Designing a nanobody against the terminase small subunit

The target was the terminase small subunit: MSDQKKISEPVTGVELEVIEELAEGNFAPSQIALSLRRDKRSFMHLWRDPKSAVRLAYERGRLEIEKTKVNQLITKIEGGSETAIQIHDKHTELQRFEDIKKTIFSFE

The starting nanobody, numbered sequentially rather than by an antibody scheme, was: EVQLVESGGGLVQPGGSLRLSCAASGFNFGVLSMSWVRQAPGKGLEWIGRINVNGNTDYNPSLKSLVTISRDNSKNTLYLQMNSLRAEDTATYYCAKISRRANLYRLSREDLYYWGQGTTVTVSS

Folding the sequences together gives this model.
């Protein structure tokens, strides 16, 4: 039985939380690997796998910041802000384009 | 091993102030958002507040005027300053890493990735 590389240790739940938080803050995947003190090459292989827990945590973090922006804009729209209405309309348009891209590319 | 050790609890009079500390080891403290939670006798877990990696804080609205959370990443230490303490603040206080998906209104032990043994604060005359 051959030895397995230590650098392939499973990513912990706490590390997935850090990935989500840093992705929400717009940190690049390589910066996230550095923050976790993980081997960059191994981390990036996981991140490139669209079904990995690492990639899914990263995608959740990106979604959370978008949800926060939308909630804040909705609050300002309820207060009558014309600028917030314009920003929300643009965000809705961009989200529709992203949804179309996912359908065409089957990103899962 | 991951360890969180709370300290600074004790007996304090109503209206008094108390500063709790949490010494962290065994993980990279500077990249974790950290929380304080408490559990009064016979009660469930109550979220007090959180401090993120950038130093921004978010508090339980019912406690916001009474508490301040801070961190010193160079000492791997989390702090909770409590003022104007009341009898209902009697509880065991824990520093913790809580899941980002936790319902802060209905915390359970499954929501805590790391937590310490706690430090007991008793507020009485």
């Amino acid at each position: 039985m051959s030895d397995q590389k230590k650098i392939s240790e499973p990513v912990t739940g706490v590390e997935l939380e850090v990935i989500e938080e840093l992705a929400e803050g717009n940190f690049a995947p390589s910066q996230i690997a550095l923050s976790l003190r993980r081997d960059k090459r191994s981390f990036m292989h996981l991140w490139r796998d669209p079904k990995s827990a690492v990639r899914l945590a990263y995608e959740r973090g990106r979604l959370e910041i978008e949800k926060t922006k939308v909630n804040q804009l909705i609050t300002k729209i309820e207060g009558g802000s014309e600028t917030a209405i314009q920003i929300h309309d643009k965000h809705t348009e961009l989200q529709r384009f992203e949804d179309i891209k996912k359908t065409i590319f089957s990103f899962e | 091993e991951v360890q969180l050790v709370e300290s600074g609890g004790g007996l304090v009079q109503p209206g008094g102030s108390l500063r709790l500390s949490c010494a962290a080891s065994g993980f990279n403290f500077g990249v974790l958002s950290m929380s304080w939670v408490r559990q009064a006798p016979g009660k469930g877990l109550e979220w007090i507040g959180r401090i993120n990696v950038n130093g921004n804080t978010d508090y339980n609205p019912s406690l916001k005027s009474l508490v301040t959370i801070s961190r010193d990443n160079s000492k791997n230490t989390l702090y909770l300053q409590m003022n104007s303490l009341r009898a209902e603040d009697t509880a065991t206080y824990y520093c913790a890493k809580i899941s980002r998906r936790a319902n802060l209104y209905r915390l359970s032990r499954e929501d805590l990735y790391y937590w310490g043994q706690g430090t007991t604060v008793t507020v009485s005359s």

Every structure and outcome described here was predicted by computer, and none was measured in an experiment.

The first step put valine in place of the binder's Leu32, in CDR1, and tyrosine in place of Ile98, in CDR3. Neither old residue had identifiable partners, because the starting design could not be placed reliably on the target. The pair was predicted to diminish binding. The variant's placement was also uncertain, so no contacts explained the result, and the starting design was kept.

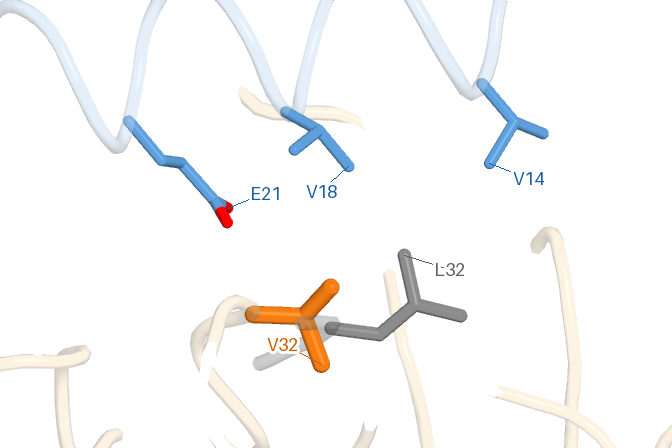
Valine (orange) in place of the binder's Leu32 (gray), with target residues Val14, Val18 and Glu21 (blue). These views use one predicted model apiece and draw its polar contacts as dashes; the text goes by what most predictions agree on, which may be fewer bonds.

The second step tried methionine in place of the binder's Leu32 and asparagine in place of Lys97, in CDR3, again with no known contacts to lose. The modelled interface deteriorated. A more flexible side chain and the removal of a positive charge had left the nanobody without a dependable position, and the cause of the decline was unclear.

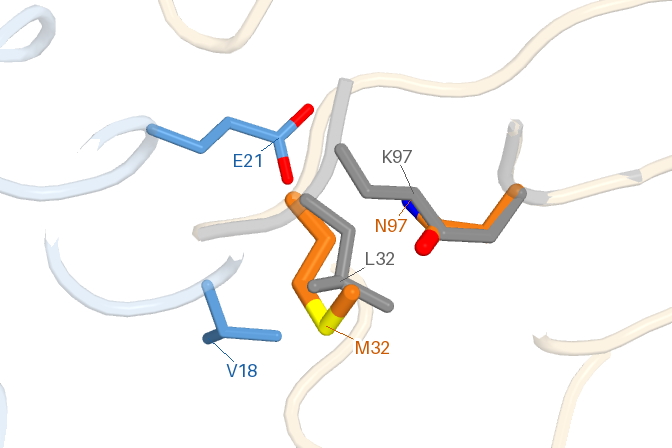
Methionine in place of Leu32 and asparagine in place of Lys97 near target Val18 and Glu21, with the old binder overlaid on the new pose.

Next came two swaps in CDR3, tyrosine in place of Ile98 and glycine in place of Arg100, neither of which had an established partner. Predicted binding diminished. Glycine generally loosens a loop, but with no trustworthy arrangement of the complex, its part could not be judged.

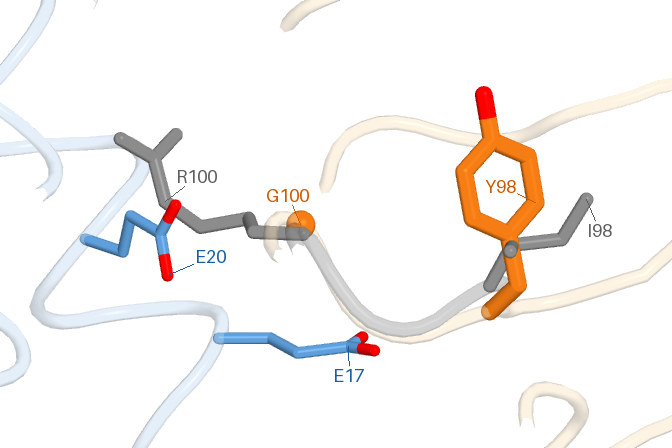
Glycine in place of Arg100 and tyrosine in place of Ile98 near target Glu17 and Glu20, with the old binder overlaid on the new pose.

The fourth step put threonine in place of Asn28 in CDR1 and histidine in place of Lys97 in CDR3. What the old residues touched was likewise unknown. Together the swaps were predicted to diminish binding, and no clear binding site emerged to suggest why.

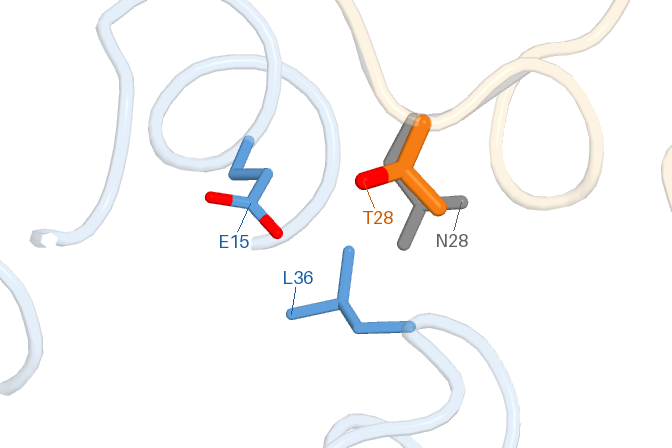
Threonine in place of Asn28 near target Glu15 and Leu36, with the old binder overlaid on the new pose.

In the fifth step, CDR3 received arginine in place of Ser99 and serine in place of Tyr113, both without assignable contacts. This added a positive charge and removed an aromatic ring. The modelled interface deteriorated, and the docking remained too uncertain to interpret. The starting sequence was still the best design so far.

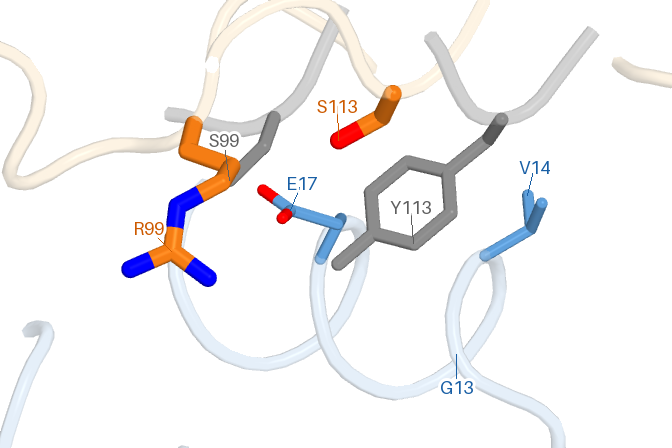
Serine in place of Tyr113 and arginine in place of Ser99, with target Gly13, Val14 and Glu17.

The sixth step changed CDR2, with arginine in place of Asn52 and tyrosine in place of Val53, neither of which had a defined partner. The modelled interface improved greatly, and the nanobody now settled on a largely helical patch of the target. Its Arg52 formed a salt bridge with target Glu21, while its Tyr53 lay against target Glu21, Leu22 and Phe27. A charge pair beside a ring covering nonpolar surface plausibly anchored the loop, although this step could not divide the credit. Both swaps were carried forward.

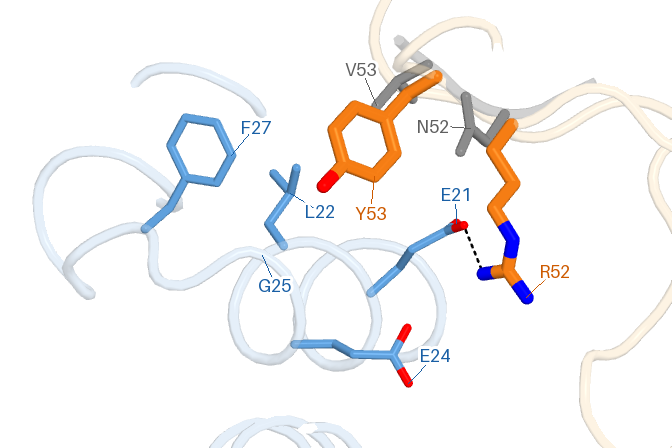
Tyrosine in place of Val53 and arginine in place of Asn52, with target Glu21, Leu22, Glu24, Gly25 and Phe27.

The seventh step put histidine in place of the binder's Arg52, the partner of target Glu21, and aspartate in place of Tyr113, which rested on target Gly13, Val14 and Glu17. This was predicted to diminish binding sharply. The nanobody no longer had a reliable position. Histidine is shorter than arginine and mostly uncharged, and aspartate would bring negative charge toward target Glu17, so either swap could have been responsible.

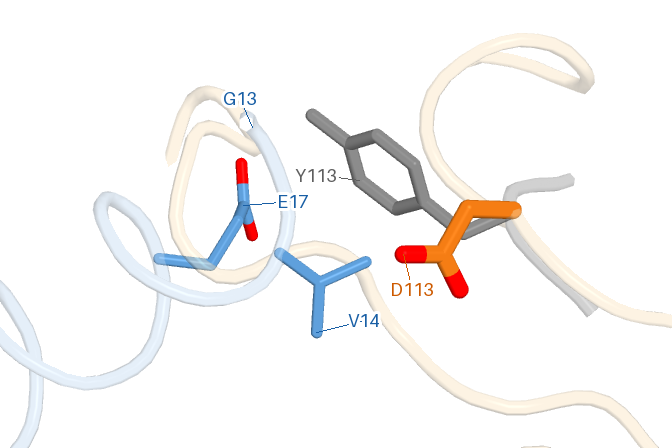
Aspartate in place of Tyr113 near target Gly13, Val14 and Glu17, with the variant overlaid on the earlier design's pose.

The eighth step tried tyrosine in place of Arg100 in CDR3. The arginine made a backbone hydrogen bond to target Glu17, lay along target Glu17, Glu20 and Glu21, and formed salt bridges with target Glu20 and Glu24. The modelled interface deteriorated severely, and no new contacts could be trusted. A bulky, rigid ring may have fitted poorly among these glutamates. The best design so far kept its arginine.

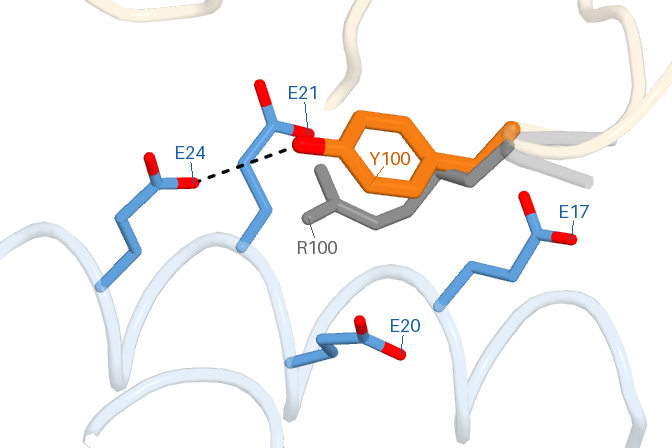
Tyrosine in place of Arg100, with target Glu17, Glu20, Glu21 and Glu24.

The ninth step combined serine in place of Gly30, a CDR1 residue with no consistent target contact, and asparagine in place of Arg100, which lay among those same glutamates. The pair was predicted to boost binding. The binder's Ser30 found no steady partner either. Its Asn100 gave up the salt bridges but kept the backbone hydrogen bond and packing with target Glu17, and added a further hydrogen bond to it. Elsewhere, binder Lys97 came against target Val14, and binder Ser99 hydrogen-bonded to target Glu17.

Positive charge at position 100 was evidently dispensable in this setting. A compact polar residue may have let CDR3 sit more snugly, though the serine could also have helped by shaping CDR1. Both swaps were kept.

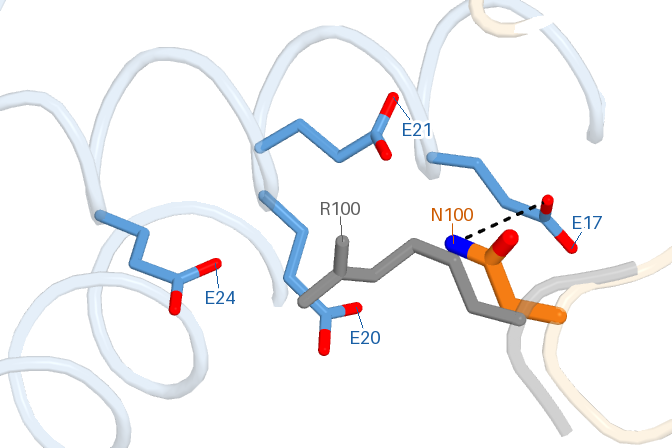
Asparagine in place of Arg100, with target Glu17, Glu20, Glu21 and Glu24.

The tenth step put tyrosine in place of Leu32 in CDR1, where the leucine only grazed target Val14 and Val18. The modelled interface improved. The new ring packed against target Val18, and binder Val31 gained contact with target Ser35, while the binder's own Phe27 lost its contacts with target Val14, Glu15 and Val18. The larger side chain probably reached the nonpolar surface of the helix better, with the loop adjusting around it. Tyr32 joined the best design so far.

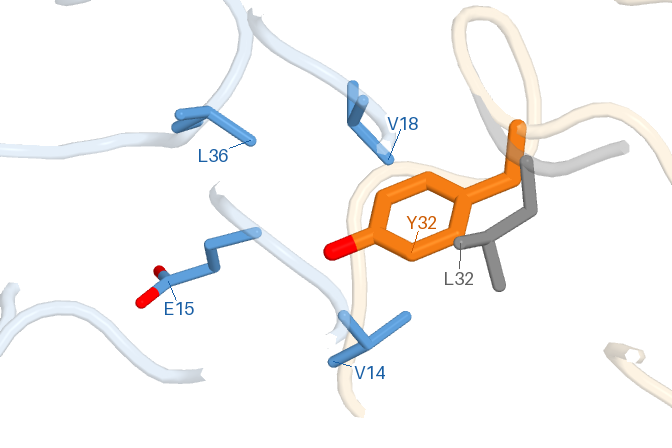
Tyrosine in place of Leu32, with target Val14, Glu15, Val18 and Leu36.

Tryptophan in place of Ile98 followed, at a CDR3 position that just brushed target Glu17. Predicted binding diminished greatly, and the complex lost its well-defined arrangement. So faint a contact did not explain so large an effect. The isoleucine may have supported the shape of the loop in a space too small for tryptophan.

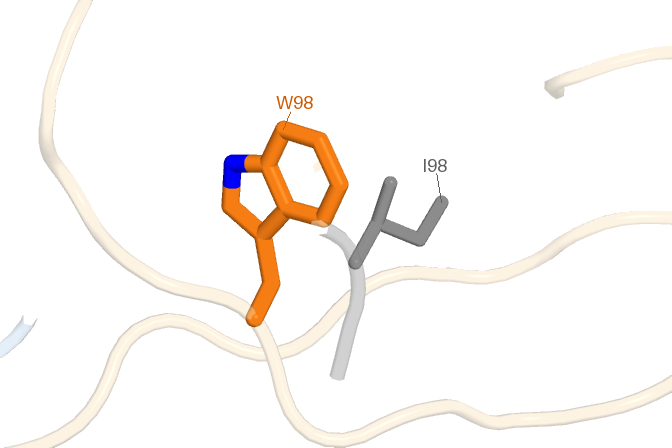
Tryptophan in place of Ile98, with the variant overlaid on the earlier design's pose.

The twelfth step put valine in place of the binder's Tyr53 and leucine in place of its Tyr113. The former ring lay against target Glu21, Leu22 and Phe27. The latter covered target Gly13, Val14 and Glu17 and by now also hydrogen-bonded to that glutamate. The modelled interface deteriorated markedly. Val53 touched only target Phe27, and Leu113 only target Val14. Binder Arg52 lost its salt bridge to target Glu21, while binder Lys97 left target Val14 to pair with that glutamate. Binder Asn100 gained contacts with target Glu21 and the backbone of Glu17. These rearrangements apparently could not make up for the surface the rings had covered.

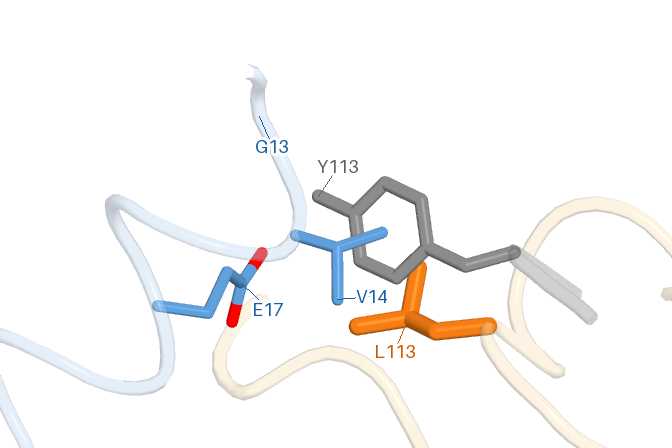
Leucine in place of Tyr113, with target Gly13, Val14 and Glu17.

The thirteenth step made a single swap, asparagine in place of the binder's Tyr113, the ring over target Gly13, Val14 and Glu17. It was predicted to diminish binding greatly, and the nanobody's position became uncertain. Asparagine can form hydrogen bonds but lacks tyrosine's reach and broad face, which suggested that polarity alone was insufficient here.

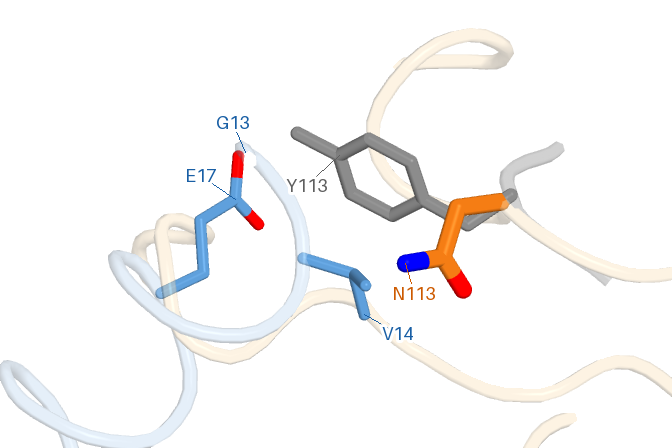
Asparagine in place of Tyr113 near target Gly13, Val14 and Glu17, with the variant overlaid on the earlier design's pose.

In the fourteenth step, the binder received aspartate in place of Tyr32, which touched target Val18, and serine in place of Arg52, which paired with target Glu21. A large deterioration of the modelled interface followed, leaving no dependable docking. Aspartate is a poor partner for a nonpolar valine, and serine cannot form a salt bridge. Both were plausible causes, and their effects could not be separated.

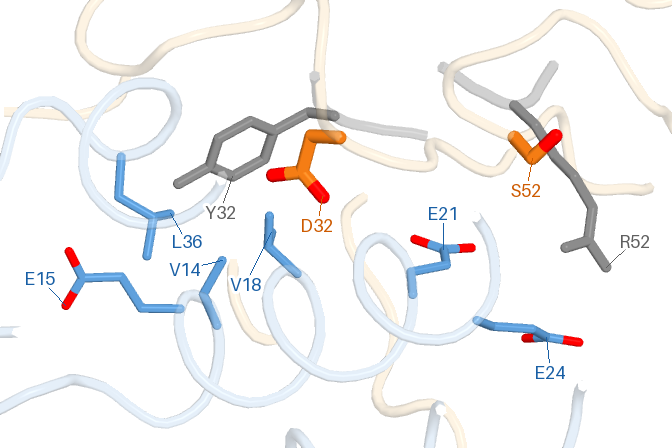
Aspartate in place of Tyr32 and serine in place of Arg52, with target residues including Val14, Val18, Glu21 and Glu24.

The fifteenth step put lysine in place of Arg52 and glycine in place of Tyr53, the CDR2 pair that engaged target Glu21, Leu22 and Phe27. Predicted binding diminished steeply. Neither new residue held a consistent contact, although binder Asn100 gained a hydrogen bond to target Glu21. Keeping the positive charge was therefore not enough in this variant. Lysine may have lacked arginine's hydrogen-bonding geometry, or the salt bridge may have needed the support of a neighboring side chain.

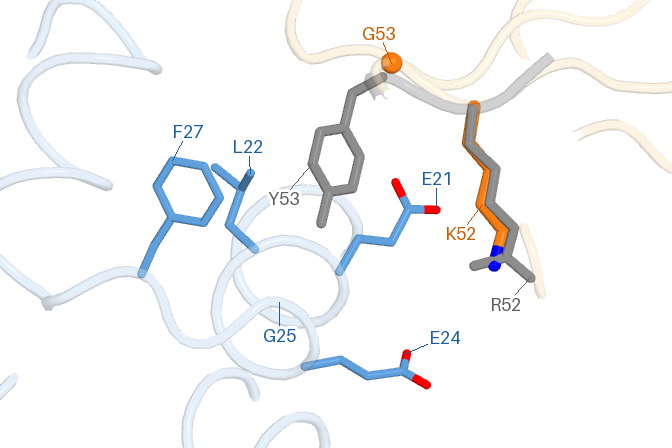
Glycine in place of Tyr53 and lysine in place of Arg52, with target Glu21, Leu22, Glu24, Gly25 and Phe27.

The sixteenth step tried threonine in place of Asn28 in CDR1. The asparagine hydrogen-bonded to the backbone of target Ser35 and leaned on target Arg37, in a loop. The modelled interface deteriorated. Threonine nevertheless kept the backbone bond and made a hydrogen bond to target Arg37, so the contacts offered no clear explanation. The asparagine's packing may have been worth more than the new bond.

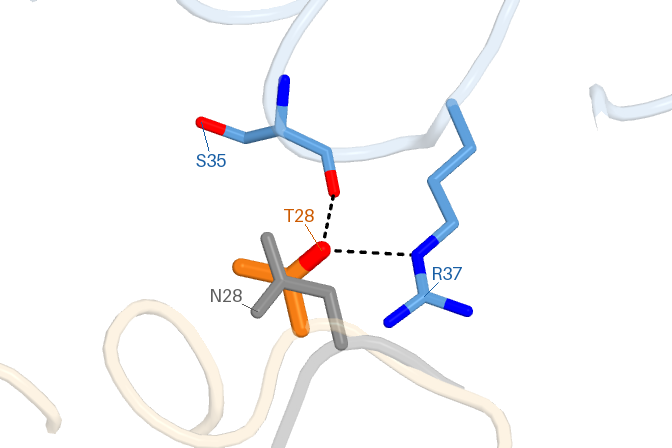
Threonine in place of Asn28, with target Ser35 and Arg37.

The seventeenth step returned to CDR3, with phenylalanine in place of Ile98, which scarcely reached target Glu17, and aspartate in place of Tyr113, which covered target Gly13, Val14 and Glu17. The swaps were predicted to diminish binding severely, and the nanobody could not be positioned with confidence. Crowding at position 98, loss of the ring at 113 and repulsion from target Glu17 could each have contributed.

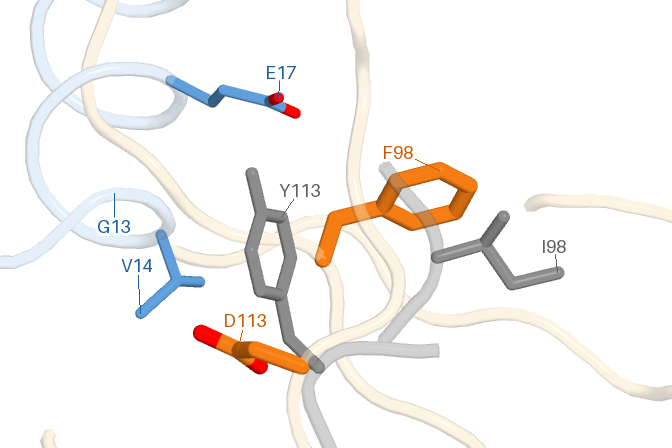
Aspartate in place of Tyr113 and phenylalanine in place of Ile98 near target Gly13, Val14 and Glu17, with the variant overlaid on the earlier design's pose.

The eighteenth step put valine in place of the binder's Tyr53, this time alone. The tyrosine spanned target Glu21, Leu22 and Phe27. The modelled interface deteriorated greatly. Valine reached only target Leu22, and a new salt bridge from binder Arg52 to target Glu24 did not compensate. This isolated the tyrosine's importance, which probably came from covering a patch too wide for a small side chain.

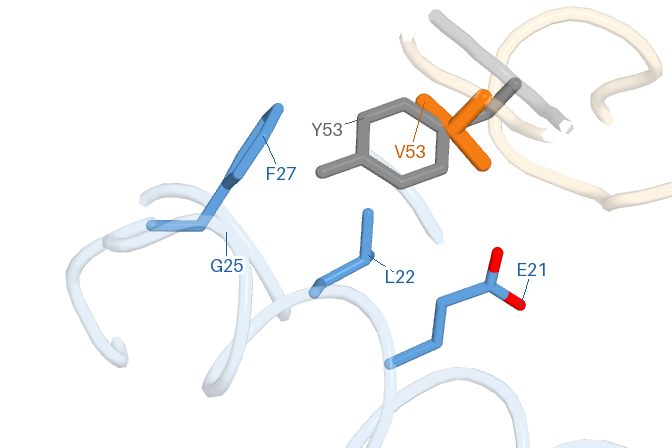
Valine in place of Tyr53, with target Glu21, Leu22, Gly25 and Phe27.

The nineteenth step changed CDR1, with isoleucine in place of Val31, which touched target Leu22 and Ser35, and leucine in place of Tyr32, which rested on target Val18. Predicted binding diminished sharply. Ile31 left target Leu22 and lay against target Val18, Ser35 and Leu36, while Leu32 again only skimmed target Val14 and Val18. Losing the ring probably undid its earlier benefit, and the larger residue at 31 may have added to the cost.

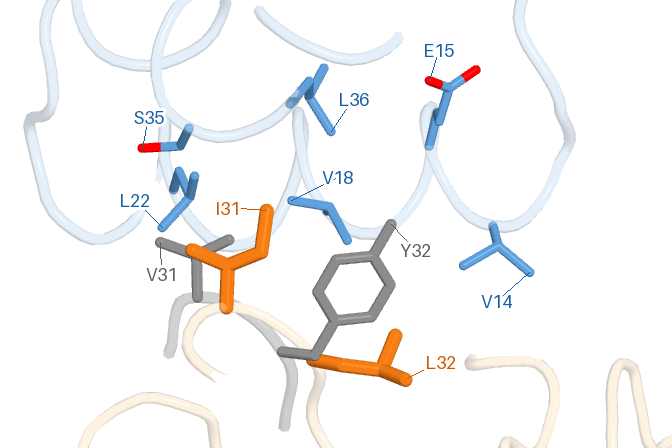
Isoleucine in place of Val31 and leucine in place of Tyr32, with target residues including Val14, Val18, Leu22, Ser35 and Leu36.

The best design overall was the one reached in the tenth step: EVQLVESGGGLVQPGGSLRLSCAASGFNFSVYSMSWVRQAPGKGLEWIGRIRYNGNTDYNPSLKSLVTISRDNSKNTLYLQMNSLRAEDTATYYCAKISNRANLYRLSREDLYYWGQGTTVTVSS

It carried serine in place of Gly30, tyrosine in place of Leu32, arginine in place of Asn52, tyrosine in place of Val53 and asparagine in place of Arg100. Together these were predicted to boost binding greatly over the start, with moderate confidence in the modelled interface.

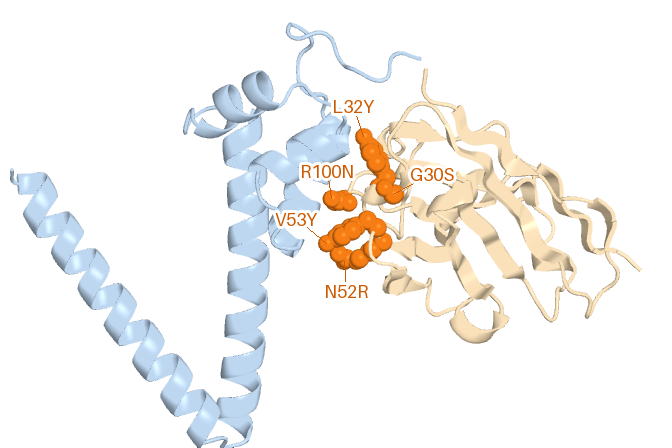
The whole final complex, with the target in pale blue, the binder in pale orange and the side chains that differ from the start as orange spheres.

The predictions favored a binder that covered the target's nonpolar patches with aromatic rings and met its glutamates with basic or polar groups. Single swaps supported tyrosine at binder position 53, against target Glu21, Leu22 and Phe27; at 32, against target Val18; and at 113, over target Gly13, Val14 and Glu17. Target Glu21 was met by binder Ser33 and Arg52, although the arginine was never changed alone. Target Glu17 took hydrogen bonds from binder Ser99, Tyr113 and the backbone of Asn100, and a salt bridge from Arg101. Around these, binder Lys97 and Tyr114 covered target Val14, binder Val31 touched target Leu22 and Ser35, and binder Asn28 engaged target Ser35 and Arg37.

The predictions disfavored smaller residues in place of the tyrosines at 32, 53 and 113, aromatic bulk at 98 or 100, and threonine at 28. Variants that replaced Arg52 or brought aspartate to this acidic surface also fared poorly, though each carried a second swap.